Researcher: A phenylalanine sits in a loop of our target, a Shewanella protease, beside a stretch of strand. We approach it with a 77-residue minibinder.

Target sequence: MKKVIILMLAASSLYLSPLPAKAGAIMFPQCKLSQHGNEAKLLFTLHNPSEQPWKFLQWKTPFDAWFSEFIHITHKGVQIPYEGALMKRGEPNKEDYLILKAGENVQVELELAQAFRLNNGEYTVEISPILLTPLTKSQLENSSLELTCPKIRINLINRHEKHL

Starting binder: MPFSPEAEARAFAESVAAALQVARSGDPDDLRARLTFRDPDDPDGPPLEIDIRIRREDGRPVVEAESPRFRLRIVLD

The two are predicted to dock like this:
Amino acid sequence: MKKVIILMLAASSLYLSPLPAKAGAIMFPQCKLSQHGNEAKLLFTLHNPSEQPWKFLQWKTPFDAWFSEFIHITHKGVQIPYEGALMKRGEPNKEDYLILKAGENVQVELELAQAFRLNNGEYTVEISPILLTPLTKSQLENSSLELTCPKIRINLINRHEKHL
Amino acid sequence: MPFSPEAEARAFAESVAAALQVARSGDPDDLRARLTFRDPDDPDGPPLEIDIRIRREDGRPVVEAESPRFRLRIVLD
């Protein structure tokens, strides 16, 4: 047991070969945000590569846009104001949760112009962390995952210049 | 009751293994995950938190993992 630290510190391709890469499914979901061309349209992807389903509250996520400020945009370090709705809600019901099934890949398109005023230029975009819990039996029932997607830089270009 | 060193080591190893599969499967630029484990027999006790970061360094995937007792940084091919 005390030797586990040595195993953890001895990170090499030799030690990585016998690890669970052969043993099975990826333990937790992953997410990604990508820009469609040079438009203010993003694709949010949430993927569960594992054999167990996960549950998450859809509020304050892309699956419930634009009722909260779940996305944060900066330009040269200055926050761009969110101009979408701010829904006030009580306690969540069972129906407010989504199930991310084993192997499931779900995508949502986000049209940023619905909630932000964006000129041409470069922006950094981040999504608030998503809290997921496993839906399997007892062992994982008391665990949770707070998932923070990679932030992205986007460049907005208008090929048909307009100064309205 | 904090998690024992043995339980923490198992959770840490499993979390690293999962992160390595994520790092090999995709192109995450800077994915961050916090795994929180609670002892069902001591729900008021402090949880075990394991922080994972999967990013790229000079085009190579890098997995970083940290728990109260353990930390690990792996650079992949």

How do they meet?

Modeller: Every structure and outcome here comes from computation, and no affinity is measured. The binder's first strand pairs with the target's backbone at Thr148, Glu146 and Ser144. Binder Ala18 and Val22, on the helix, join Ala33 against that phenylalanine, target Phe28. This design is our template, the best so far, to which each trial's swaps are applied.

Researcher: Start with p.Glu14Arg, p.Arg32His and p.Phe70Arg. Glu14 has no stable contact, Arg32 pairs with target Thr148, and Phe70 grazes target Met8.

Modeller: The trio scores far below the template. His32 keeps the backbone bond, Arg14 reaches target Gln139, Arg70 makes no lasting contact, and binder Arg34 gains a salt bridge to target Glu146. These contacts don't explain the drop.

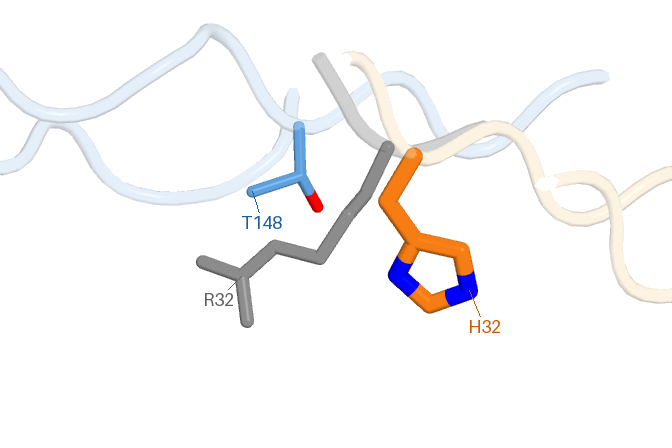
Binder p.Arg32His beside target Thr148, with the old side chain gray, the new one orange and the target blue. These views use one predicted model apiece and draw its polar contacts as dashes; only those that persist from model to model count as bonds in the text.

Researcher: What about p.Ala18Leu with p.Gln21Ala? Ala18 rests on target Met27 and Phe28; Gln21 brushes target residues 24 to 26.

Modeller: They are expected to reduce affinity sharply. Leu18 adds target Ile26 and Leu140, Ala21 meets target Ala23 and Met27, and the binder shifts. Leucine's bulk may push the helix aside.

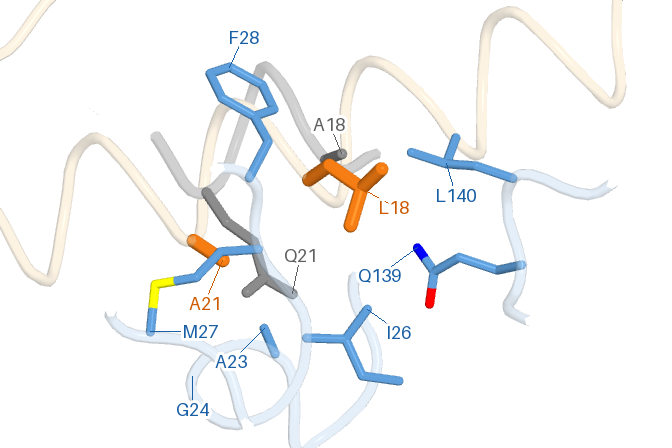
Swaps p.Ala18Leu and p.Gln21Ala near target Ile26, Met27, Phe28 and Leu140.

Researcher: And p.Arg24Ala, p.Thr36Ala and p.Leu72Met? Only Thr36 has a steady partner, target Ser144.

Modeller: That scores below the template. Ala36 still pairs and Met72 finds target Ile6, but the pose moves and binder Val22 loses target Gln30. Threonine favors strands more than alanine does, which might contribute.

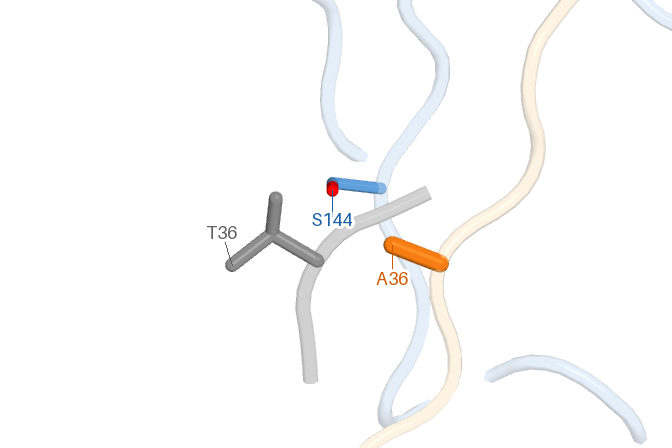
Swap p.Thr36Ala opposite target Ser144.

Researcher: Next come p.Leu20Val, p.Asp30Ile and p.Arg32Lys. Leu20 has no partner, Asp30 skims target residues 148 to 150, and Arg32 pairs with target Thr148.

Modeller: A large reduction in affinity is expected. The pose shifts, though Lys32 retains the pairing and Ile30 still skims target Pro150. No contact offers a clear cause.

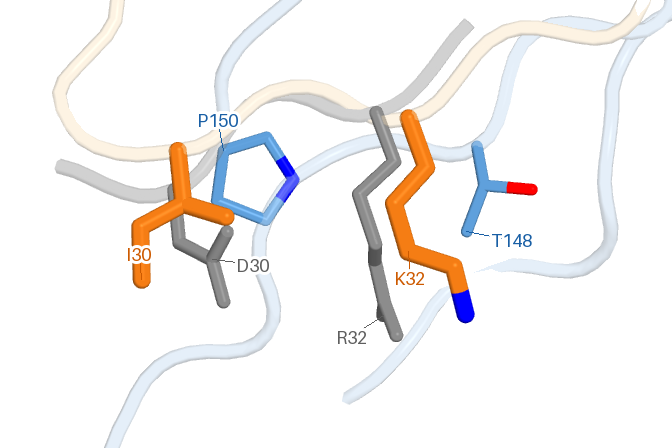
Swaps p.Arg32Lys and p.Asp30Ile by target Thr148 and Pro150.

Researcher: Consider p.Ser15Lys, p.Gln21Arg and p.Leu35Met. Ser15 and Gln21 lightly touch the target's Phe28 loop, while Leu35 lies against target Leu145.

Modeller: This scores far below the template, with no reliable placement of the binder. Long, charged side chains might crowd the nonpolar loop, or methionine might fit less snugly than leucine.

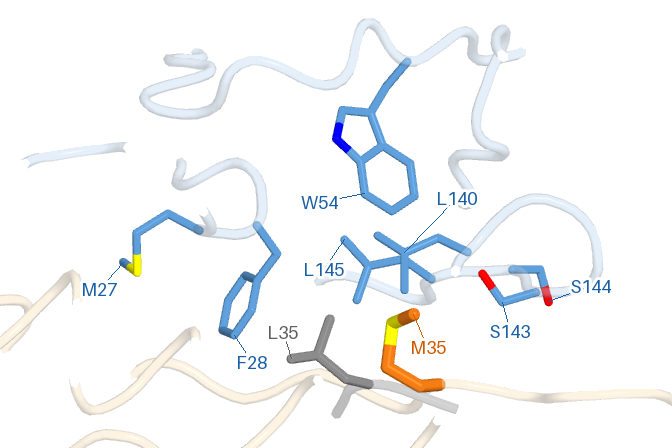
Swap p.Leu35Met among target Phe28, Leu140 and Leu145.

Researcher: How do p.Ala19Thr, p.Leu35Phe and p.Phe37Ser fare? The old residues respectively graze target Phe28, contact Leu145 and contact Ser143.

Modeller: Far below the template. Phe35 touches target Phe28 and Leu145, and Ser37 hydrogen-bonds to target Ser143, but the binder shifts and its Ala33 leaves Phe28. The new ring may be too bulky there.

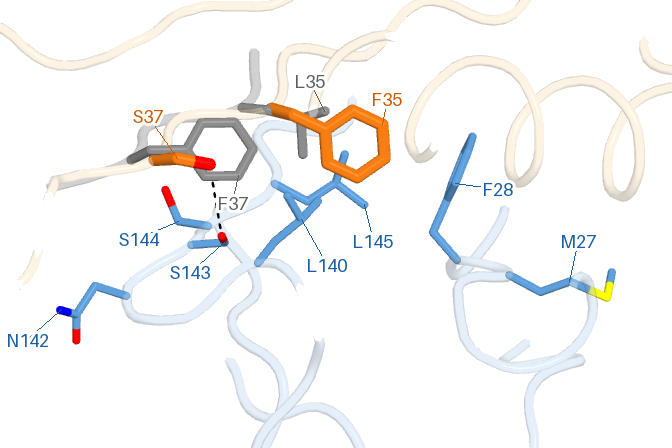
Swaps p.Leu35Phe and p.Phe37Ser near target Phe28, Ser143 and Leu145.

Researcher: Suppose p.Glu14Arg, at the free helix position, accompanies p.Arg34Tyr, where the backbone pairs with target Glu146.

Modeller: Affinity is expected to be greatly reduced. Neither new residue holds a contact, and binder Val22 loses target Gln30 as the pose moves. Losing the pairing at 34 probably matters.

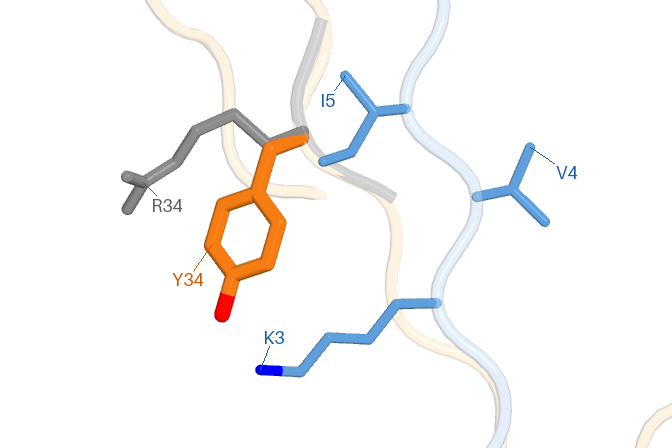
Swap p.Arg34Tyr with target Lys3, Val4 and Ile5, the old binder overlaid on the new pose.

Researcher: Then p.Glu6Trp and p.Ala18Ile? Glu6 touches nothing steadily; Ala18 contacts target Met27 and Phe28.

Modeller: The pair scores below the template. Trp6 stays free, while Ile18 adds target Ile26 and Leu140 in a shifted pose. Leucine did likewise, suggesting limited room at 18, though neither swap comes alone.

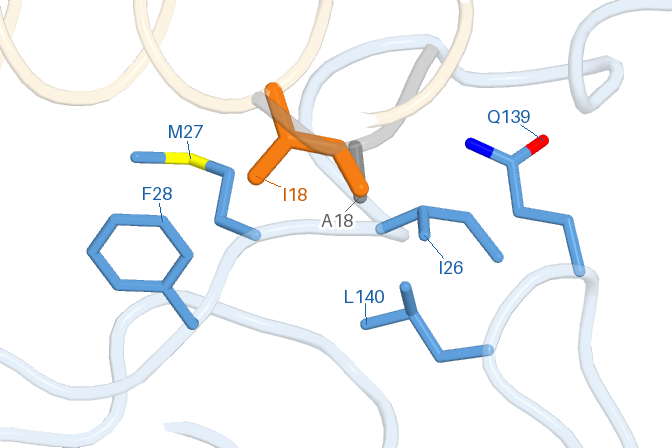
Swap p.Ala18Ile beside target Ile26, Met27, Phe28 and Leu140.

Researcher: Take p.Ser25Arg and p.Arg38Pro. Ser25 brushes target Gln30, and Arg38 makes a backbone bond with target Asn142.

Modeller: These are expected to reduce affinity steeply. The binder sits differently, with Arg25 unengaged and Pro38 grazing target Tyr15. Proline cannot donate a backbone hydrogen bond, and arginine may crowd position 25; either could contribute.

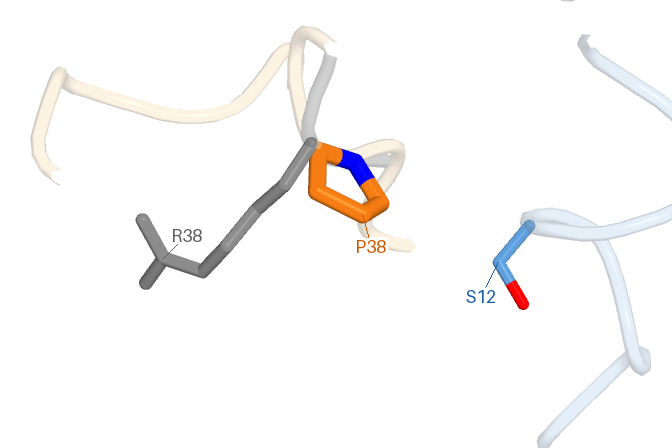
Swap p.Arg38Pro with target Ser12, the old binder overlaid on the new pose.

Researcher: What of p.Gln21Leu, p.Arg34His and p.Phe37Leu? Gln21 skims the target loop, Arg34 pairs with target Glu146, and Phe37 contacts target Ser143.

Modeller: The result scores far below the template. Leu21 reaches target Met27, Leu37 reaches target Ile26, and His34 stays paired. Binder Arg38 moves its backbone bond from target Asn142 to Ser143, so the strand's end may be less well seated.

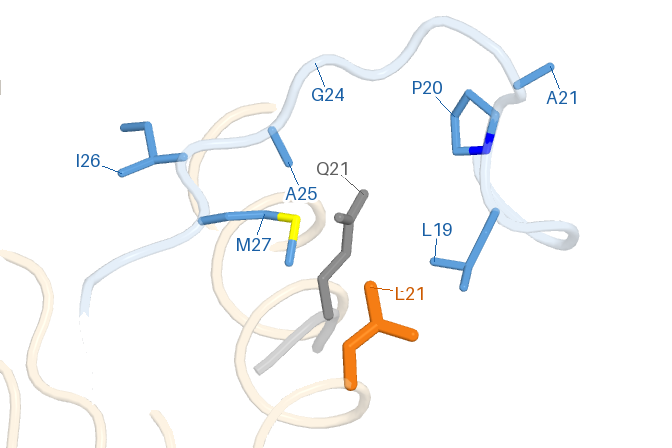
Swap p.Gln21Leu near target Gly24, Ala25, Ile26 and Met27.

Researcher: Now p.Glu14Ile, p.Arg38Pro and p.Phe70Gln. Glu14 is free, Arg38 bonds to target Asn142, and Phe70 grazes target Met8.

Modeller: This scores above the template and replaces it, with all three swaps carried forward. In a shifted pose, Ile14 lies against target Gln139 and Leu140, Pro38 rests on target Asn142, and Gln70 is free. Isoleucine plausibly extends the nonpolar interface, although its share isn't isolated. Proline at 38 is evidently tolerated in this combination.

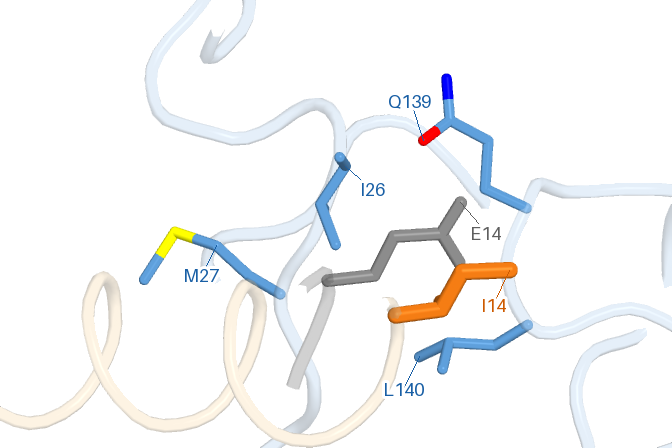
Swap p.Glu14Ile near target Ile26, Met27, Gln139 and Leu140.

Researcher: From there, p.Ala33Lys, p.Leu35Ala and p.Leu72Tyr? Ala33 and Leu35 both touch target Phe28, Leu35 also touches target Leu145, and Leu72 has no partner.

Modeller: A severe reduction in affinity is expected, and no dependable pose emerges. Burying a charge while removing leucine's packing would plausibly disrupt this hydrophobic patch.

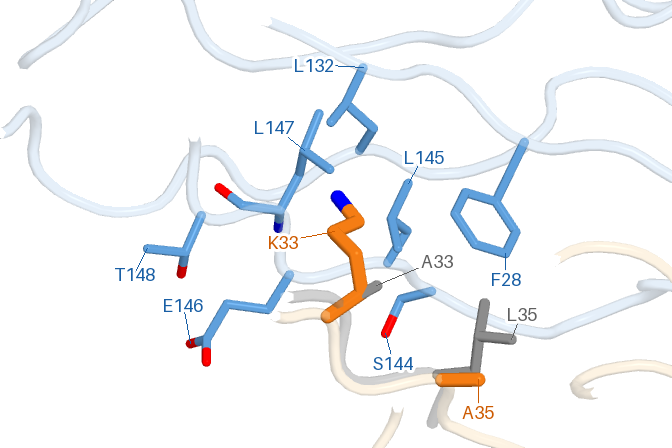
Swaps p.Leu35Ala and p.Ala33Lys near target Phe28, Leu145 and Leu147, overlaid on the template's pose.

Researcher: How about p.Gln21Tyr, p.Ala33Met and p.Gln70Met? Gln21 now contacts target Met27, Ala33 contacts target Phe28, and Gln70 is free.

Modeller: Together they score far below the template. Tyr21 keeps its partner, Met70 finds none, and Met33 adds target Leu145 and Leu147. The pose shifts, perhaps to accommodate the longer side chain at 33.

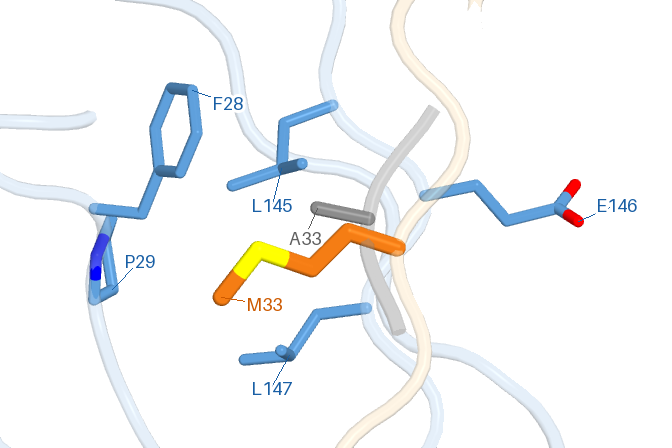
Swap p.Ala33Met among target Phe28, Leu145 and Leu147.

Researcher: And p.Ala33Leu, p.Gln70Phe and p.Arg73Pro? Ala33 sits on target Phe28, Gln70 is free, and Arg73 brushes target Leu7.

Modeller: They are expected to reduce affinity. Leu33 also adds target Leu145 and Leu147, while Phe70 and Pro73 make no stable contact. Position 33 may prefer a small residue, but proline could also disturb the binder's fourth strand.

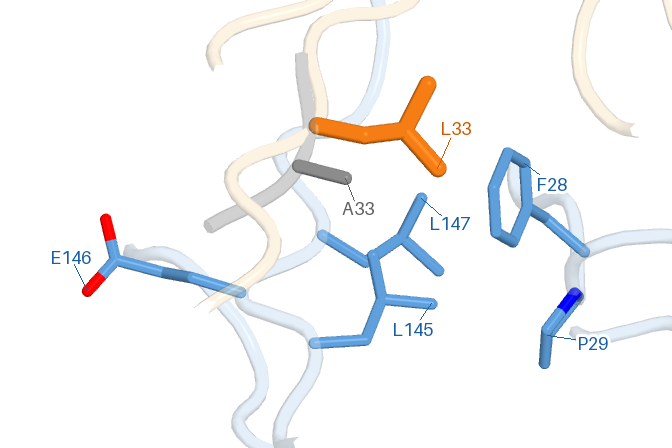
Swap p.Ala33Leu among target Phe28, Leu145 and Leu147.

Researcher: Consider p.Ala19Ile with p.Ile52Trp. Ala19 grazes target Phe28, and Ile52, on the second strand, presses against it.

Modeller: That scores far below the template. Both new residues contact target Phe28, but the binder shifts and its Ala33 trades that ring for target Leu147. The pocket around the ring seems overfilled.

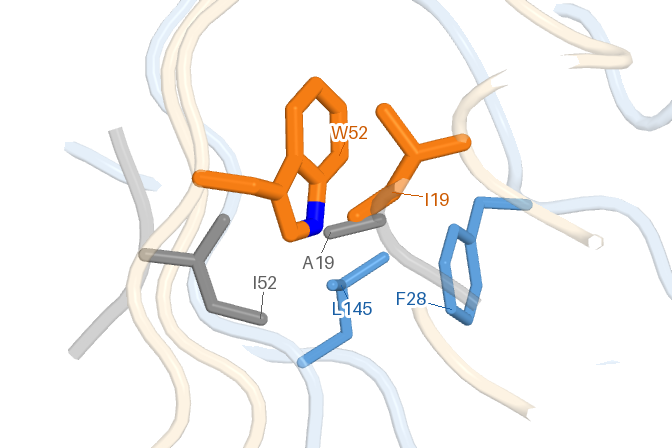
Swaps p.Ile52Trp and p.Ala19Ile by target Phe28 and Leu145.

Researcher: What do p.Ser25Ala and p.Arg32Phe do? Ser25 skims target Met27 and Gln30; Arg32 pairs with target Thr148.

Modeller: They are expected to reduce affinity greatly. Ala25 still skims Met27, and Phe32 both pairs with and leans on Thr148. Such modest contact changes leave the result unexplained.

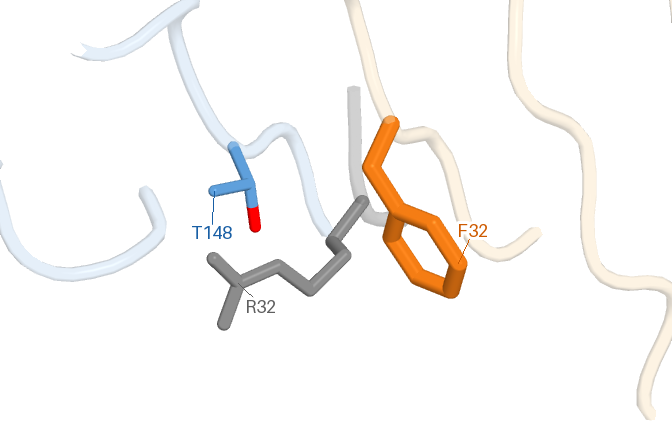
Swap p.Arg32Phe beside target Thr148.

Researcher: Then p.Ala7Lys and p.Arg73Lys? Ala7 is free, and Arg73 brushes target Leu7.

Modeller: These score above the template, and both are carried forward. Neither lysine holds a contact, so the effect is probably indirect. Binder Arg10 gains a salt bridge to target Glu141, Ala18 reaches target Leu140, and Thr36 pairs with target Ser143. Meanwhile binder Ile14, Phe37 and Pro38 lose target Gln139, Ser143 and Asn142, respectively.

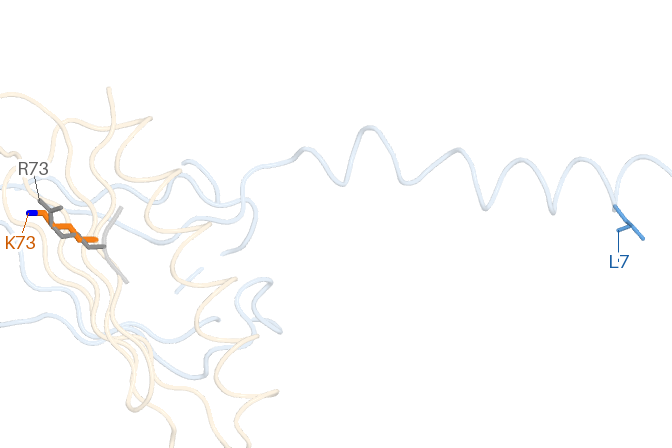
Swap p.Arg73Lys near target Leu7.

Researcher: Take p.Arg32Tyr, p.Arg34Tyr and p.Leu35Pro. The arginines pair with target Thr148 and Glu146, and Leu35 contacts target Leu145.

Modeller: The combination scores far below the template and yields no trustworthy pose. Proline in mid-strand probably distorts the pairing, though the tyrosines may contribute.

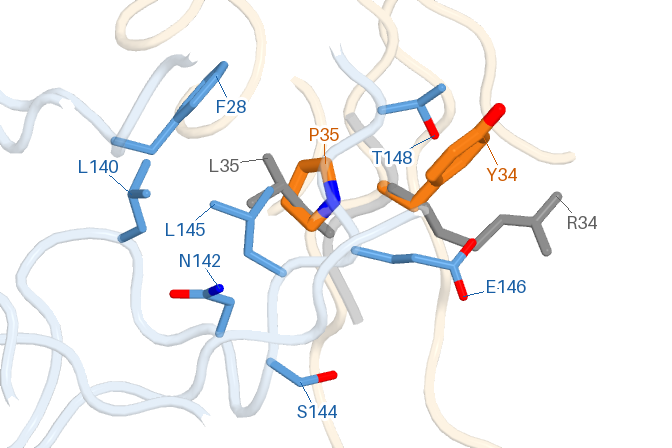
Swaps p.Leu35Pro and p.Arg34Tyr near target Leu145 and Glu146, overlaid on the template's pose.

Researcher: Which design is best overall?

Modeller: The one carrying p.Ala7Lys, p.Glu14Ile, p.Arg38Pro, p.Phe70Gln and p.Arg73Lys. It scores far above the start, with a confidently predicted interface.

Final binder: MPFSPEKEARAFAISVAAALQVARSGDPDDLRARLTFPDPDDPDGPPLEIDIRIRREDGRPVVEAESPRQRLKIVLD

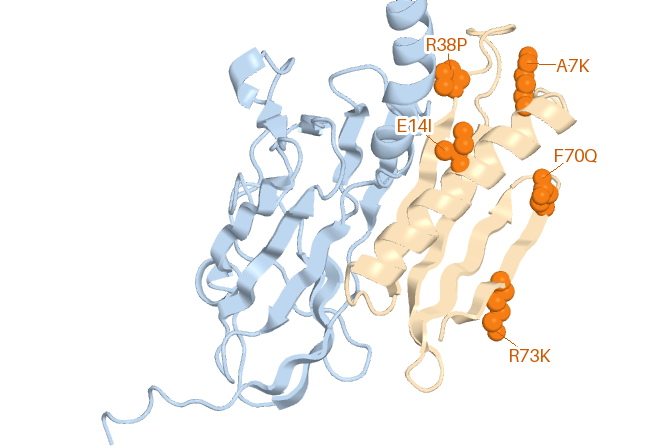
The final complex, with the target pale blue, the binder pale orange and changed side chains as orange spheres.

Researcher: So what does this target want?

Modeller: The predictions favor an unbroken strand, with binder Arg32, Arg34 and Thr36 pairing along target Thr148 to Ser143. Binder Leu31 and Leu35 supply aliphatic packing on target Leu147 and Leu145. Around target Phe28, they favor small alanines at binder positions 18, 19 and 33, with Val22 alongside. Nonpolar Ile14 covers target Leu140, and positively charged Arg10 meets target Glu141.

They disfavor bulk or charge around Phe28, proline within the pairing strand, and replacement of Arg32, Arg34 or Leu35. Since swaps always come in groups, these preferences are inferences, and added contacts alone are a poor guide to predicted affinity.